Biochemist: What is the target?

Structural biologist: A DtxR-type helix-turn-helix protein from Thermoplasmata. The site is mostly helical and rich in glutamate.

Biochemist: Here is the target sequence: MKKKTVEEYIEVIFSLQHGKEYAHTTDIAKEMNIKPSSVTEMLQKLDNDGFIEYHSYKGAKLTKRGEKIANELEMKHHTIEEFLIMLGVNEKNAKEDACEIEHHVSNETIEHLVHFIESFRKKDRRGQGIKEK

And the starting nanobody, numbered sequentially along its chain: QVQLQESGGGLVQPGGSLRLSCAASGSTISNYKMGWYRQDPGKGRELVALIYPLGITQYAGSVKGRFTISRDNAKNTVYLEMSSLKPEDTAVYYCNALLGGRYGGRYSFWGQGTQVTVSS

Structural biologist: All structures and binding effects here are predictions from modelled interfaces, not measurements.

Biochemist: What happens with the binder's Gly101 and Gly104, in CDR3, both swapped to Arg?

Structural biologist: The mutant ranks far lower. The arginines form salt bridges with target Glu11, Glu74 and Glu31, but Gly101's backbone hydrogen bond to target His77 goes, the pose shifts and CDR1 loses contacts. Matching charges apparently cannot compensate.

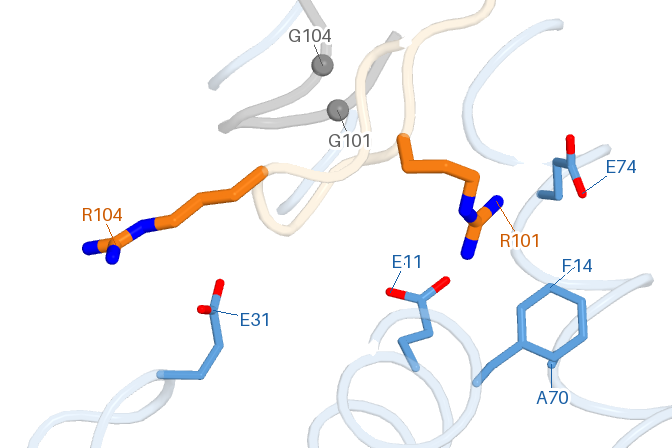
Gly101 and Gly104 to Arg near target Glu11, Glu31 and Glu74, with old side chains gray, new ones orange and target residues blue. Only one of the repeated predictions is pictured each time, with dashes for its possible hydrogen bonds; the text counts only contacts that most of the models share.

Biochemist: And Lys33 to Gln, Tyr52 to Glu, Leu98 to Gln and Phe109 to His?

Structural biologist: The predicted effect is strongly negative, with no reliable placement of the binder. Lys33 and Tyr52 both engaged target Glu81, so removing a positive charge and adding a negative one there plausibly hurts.

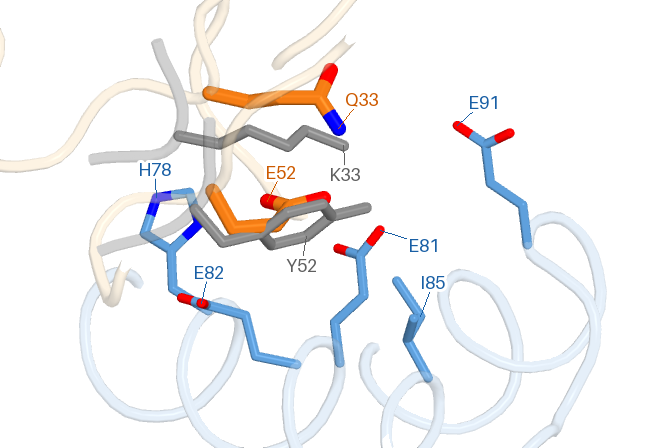
Tyr52 to Glu and Lys33 to Gln near target Glu81 and Glu82.

Biochemist: Gly101 to Leu with Arg102 to Phe?

Structural biologist: It is predicted to bind worse. Arg102's salt bridges to target Glu8 and Glu100 give way to Phe resting against Glu11. Leu101 touches target His77 without the backbone bond, and the pose moves.

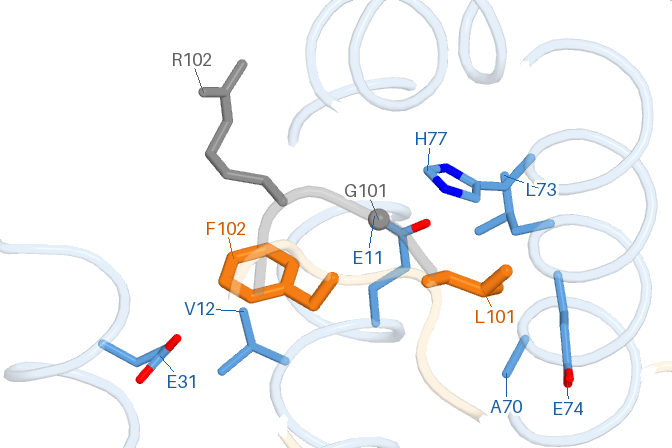
Arg102 to Phe and Gly101 to Leu near target Glu11 and His77.

Biochemist: Tyr32 to Thr in CDR1, with Leu54 to Met in CDR2?

Structural biologist: The ranking is essentially unchanged. Thr32 gives up the contact with target Glu74. Met54, also hydrophobic, keeps leucine's place against target Val114 and Ile117, and its backbone bonds to Glu82 and Arg121.

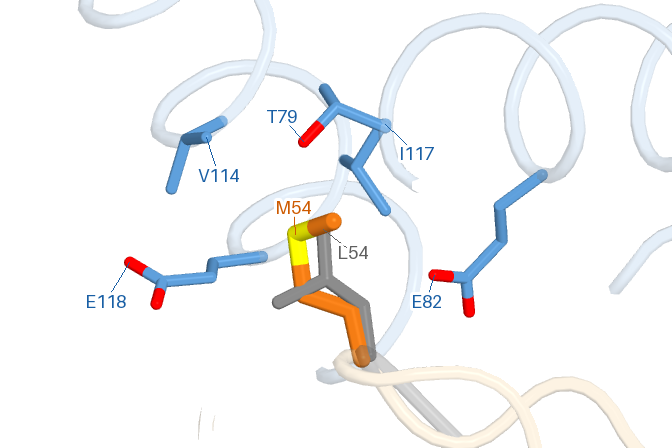
Leu54 to Met beside target Glu82, Val114 and Ile117.

Biochemist: What about Tyr32 to Leu and Arg106 to Ser?

Structural biologist: Predicted binding stays about level. Leu32 only grazes target Glu74, and Ser106 loses the salt bridge to target Glu31, so neither original contact looks essential.

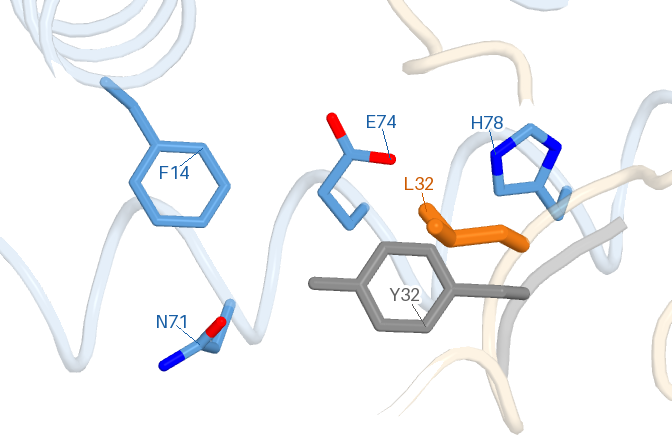
Tyr32 to Leu near target Glu74 and His78.

Biochemist: Gly101 to Leu, Tyr103 to Trp and Arg106 to Ala?

Structural biologist: This one ranks lower. Trp103 keeps tyrosine's contacts and adds target Glu11 and Ser15, but the links from 101 to target His77 and from 106 to Glu31 disappear. Since Ser106 was tolerated, Leu101 is a suspect.

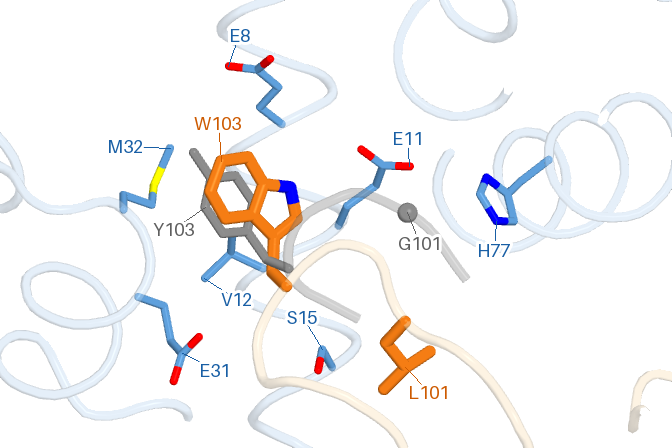
Tyr103 to Trp and Gly101 to Leu near target Glu11, Ser15 and His77.

Biochemist: Tyr32 to Lys, Lys33 to Arg, Gly55 to Leu and Tyr107 to Phe?

Structural biologist: The predicted effect is neutral, so we still build on the starting sequence. Leu55 adds contact with target Met86 and Ile117, while positions 32 and 33 loosen and Phe107 loses a hydrogen bond to target Glu31. These may cancel.

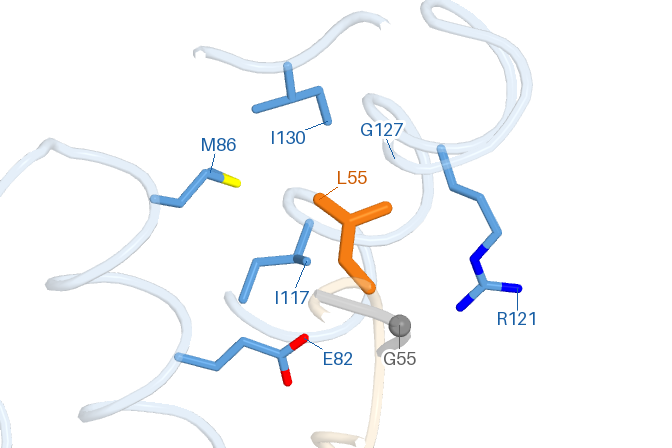
Gly55 to Leu near target Met86, Ile117 and Arg121.

Biochemist: Tyr32 to Asn, Leu54 to Val, Arg102 to Val and Tyr107 to Ser?

Structural biologist: It is predicted to bind much worse, and its position is uncertain. Shortening Leu54 beside target Val114 and Ile117, removing Arg102's charge and losing the rings could all contribute.

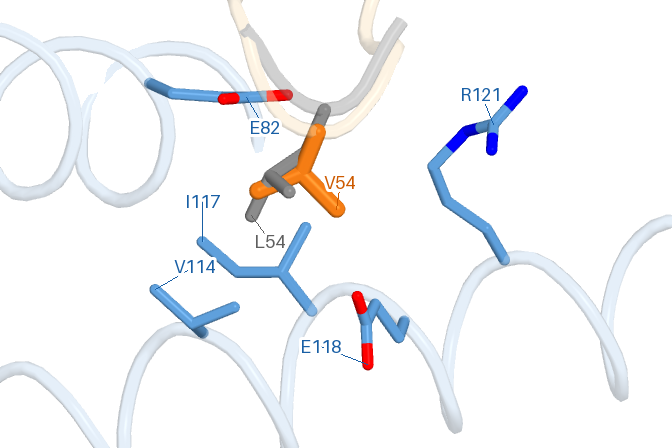
Leu54 to Val near target Val114 and Ile117.

Biochemist: Tyr52 to Phe, Ile56 to Thr, Leu99 to Arg and Gly100 to Ser?

Structural biologist: The mutant ranks higher and becomes the working design. Phe52 trades a hydrogen bond to target Glu81 for nonpolar contact with Ile85. Thr56 adds a hydrogen bond to target Glu82 while still touching Met86. Arg99 leaves target Phe14 and Ser15 and forms a salt bridge with Glu74. Ser100 meets target His78, losing glycine's backbone bond to Glu74. No single swap can claim the gain.

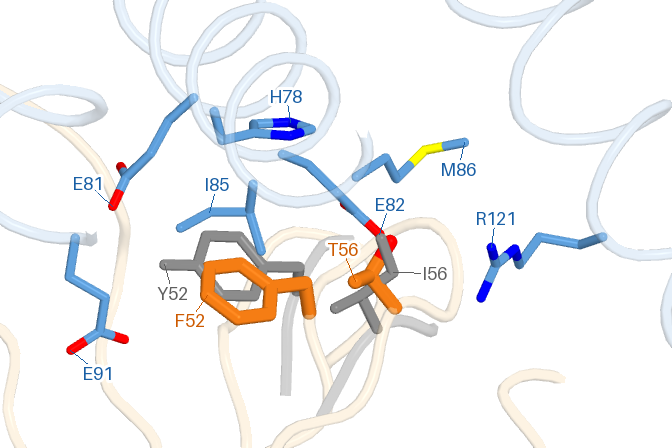
Ile56 to Thr and Tyr52 to Phe beside target Glu82, Ile85 and Met86.

Biochemist: From there, Arg99 to Gln and Phe109 to Trp?

Structural biologist: The predicted effect is negative. Trp109 sits more fully against target His18, but neutral Gln99 loses the salt bridge to target Glu74, which suggests that charge matters.

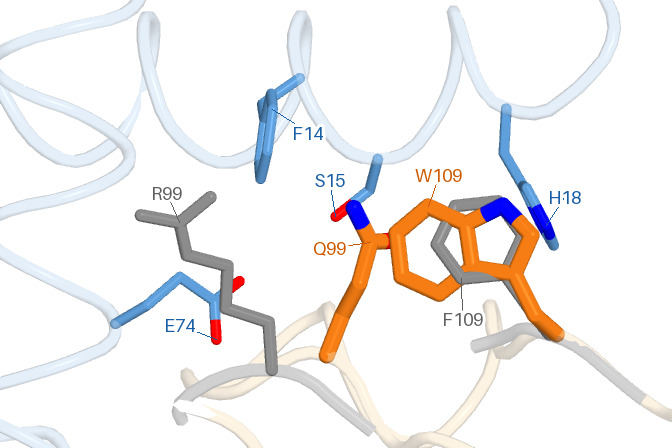
Arg99 to Gln and Phe109 to Trp near target Glu74 and His18.

Biochemist: Tyr107 to Phe with Ser108 to Asn?

Structural biologist: This is predicted to bind better, and both swaps enter the working design. Tyr107 now touched only target His18, so its hydroxyl may be dispensable; Phe also reaches Ser15. Position 108 has no lasting contact either way, and binder Asn31 gains a hydrogen bond to target His78.

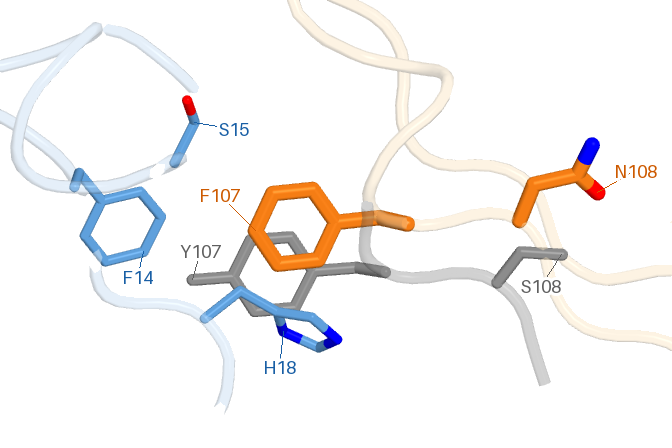
Tyr107 to Phe and Ser108 to Asn near target Ser15 and His18.

Biochemist: Phe52 to Trp, Thr56 to Ser and Ser100 to Asn?

Structural biologist: It ranks much lower. Trp52 extends to target Glu91, but Ser56, lacking threonine's methyl, loses target Met86. Asn100 drops the hydrogen bond that Ser100 now makes to target Glu81. The fit here may be exacting.

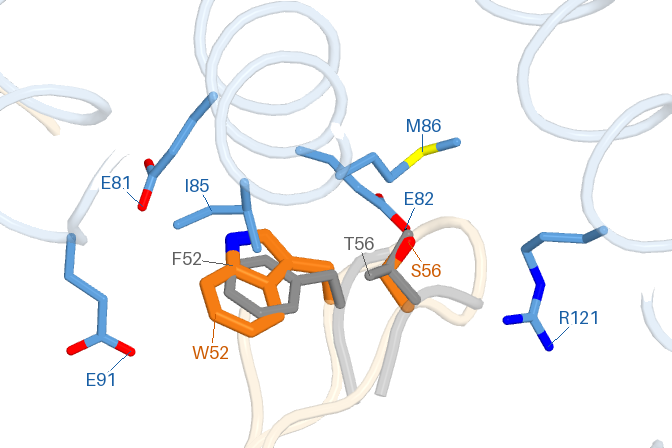
Thr56 to Ser and Phe52 to Trp near target Glu82, Met86 and Glu91.

Biochemist: Thr28 to Ser, Leu98 to Arg and Gly104 to Ser?

Structural biologist: The predicted effect is positive, making this the working design. None of these positions holds a steady contact before or after, so direct contacts don't explain it. Binder Tyr103 does resettle, gaining target Glu8 and a backbone bond to Ser15.

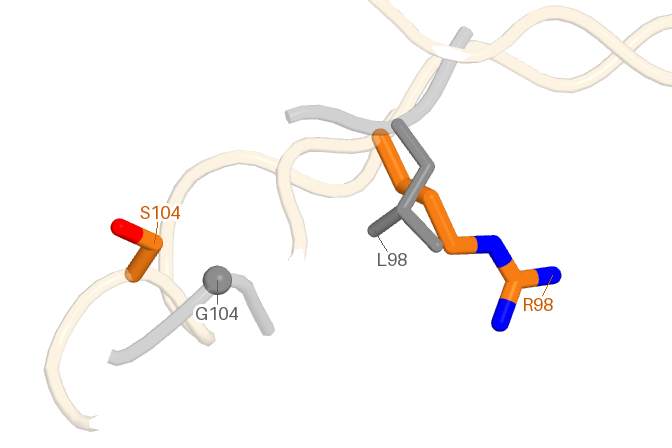
Gly104 to Ser and Leu98 to Arg, with no target residue close enough to draw.

Biochemist: Pro53 to Ile, Phe107 to His and Phe109 to Tyr?

Structural biologist: That mutant ranks lower. Ile53 adds a backbone bond to target Glu82, and Tyr109 stays clear of the target. His107 hydrogen-bonds to target His18 but abandons Phe14 and Ser15, which may prefer a nonpolar ring.

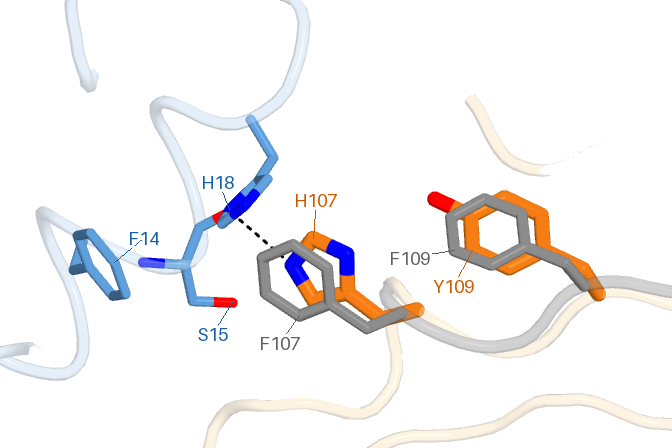
Phe107 to His and Phe109 to Tyr near target Phe14, Ser15 and His18.

Biochemist: Phe52 to Tyr, Ser100 to Gly, Gly101 to Arg and Phe107 to Gly?

Structural biologist: Predicted binding is far worse. Tyr52 bonds to target Glu81, and Arg101 pairs with Glu11 and Glu102. However, Ser100's hydrogen bonds to target His77 and Glu81 vanish, along with Phe107's contacts and binder Arg102's bridge to target Glu100.

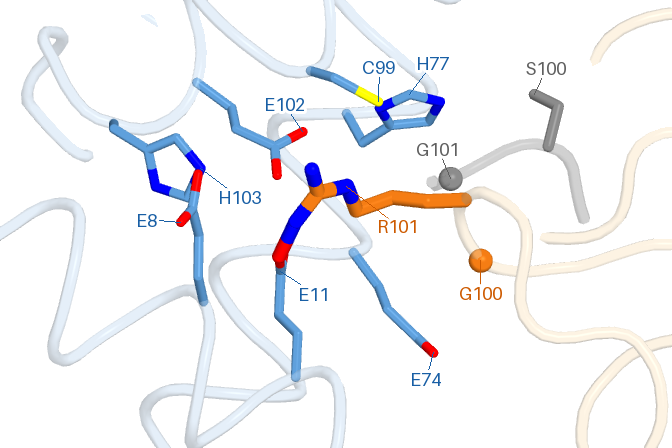
Gly101 to Arg and Ser100 to Gly near target Glu11, His77 and Glu102.

Biochemist: And just Ser100 to Gly with Phe107 to Gly?

Structural biologist: It ranks lower, though less drastically. Gly100 replaces serine's bonds with a backbone bond to target His78, and Gly107 makes no steady contact. The comparison suggests that Tyr52, Arg101 or both deepened the previous loss.

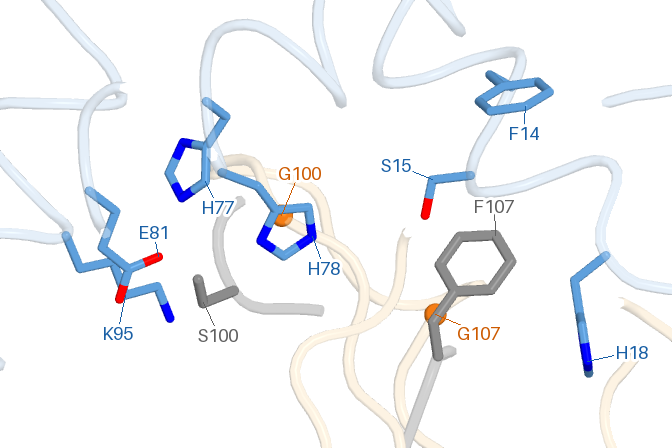
Ser100 and Phe107 to Gly near target Phe14, His18, His77 and Glu81.

Biochemist: Thr56 to Asp, Arg102 to Trp, Arg106 to Ile and Phe109 to Met?

Structural biologist: The predicted effect is heavily negative, and no dependable pose emerges. Asp56 would probably repel target Glu82, and the arginines' salt bridges to target Glu8, Glu100 and Glu31 become impossible.

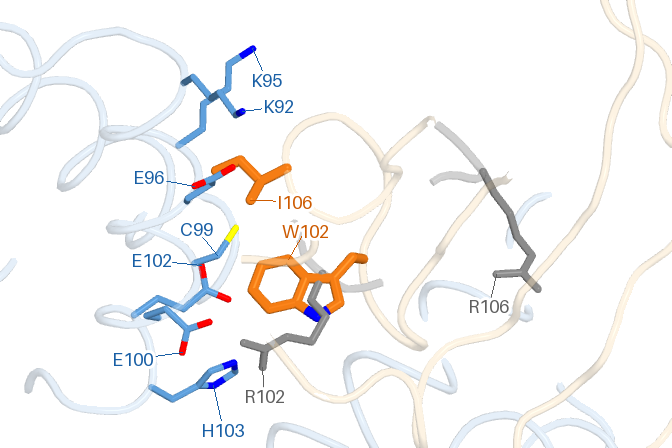
Arg102 to Trp and Arg106 to Ile, with target Glu96, Cys99 and Glu100.

Biochemist: Which design is best overall?

Structural biologist: The one carrying Ser28, Phe52, Thr56, Arg98, Arg99, Ser100, Ser104, Phe107 and Asn108. It ranks far above the start, with a confidently modelled interface.

Its sequence is: QVQLQESGGGLVQPGGSLRLSCAASGSSISNYKMGWYRQDPGKGRELVALIFPLGTTQYAGSVKGRFTISRDNAKNTVYLEMSSLKPEDTAVYYCNARRSGRYSGRFNFWGQGTQVTVSS

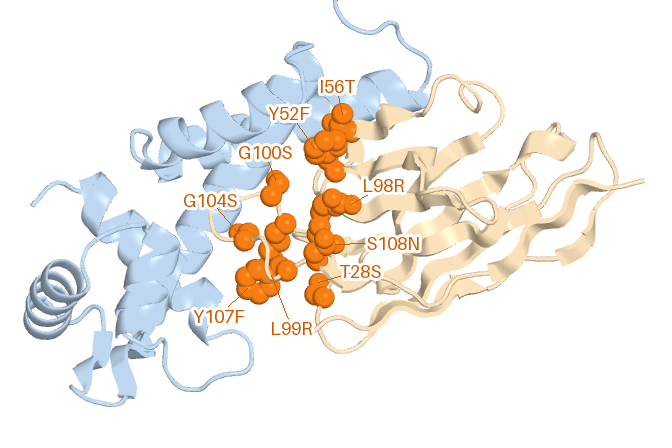
The final complex, with the target pale blue, the binder pale orange and changed side chains as orange spheres.

Biochemist: So what does this target want from a binder?

Structural biologist: Swaps came in groups, so individual preferences are inferences. In CDR2, the predictions favor Phe52 against target Ile85, Leu or Met at 54 against Val114 and Ile117, and Thr56 at Glu82 and Met86, with backbone bonds from 54 through 56 to Glu82.

They also favor well-placed positive charges: binder Lys33 at target Glu81 and Glu91, Arg99 at Glu74, and Arg102 at Glu8 and Glu100. Binder Ser100 supplies a small hydroxyl for target His77 and Glu81, while aromatic Tyr103 and Phe107 cover the stretch from target Glu8 to His18.

They disfavor acidic side chains at binder 52 or 56, hydrophobic replacements for Arg102, and stripping 100 and 107 to glycine. Every mutant that enlarges Gly101 ranks lower, even when it gains salt bridges.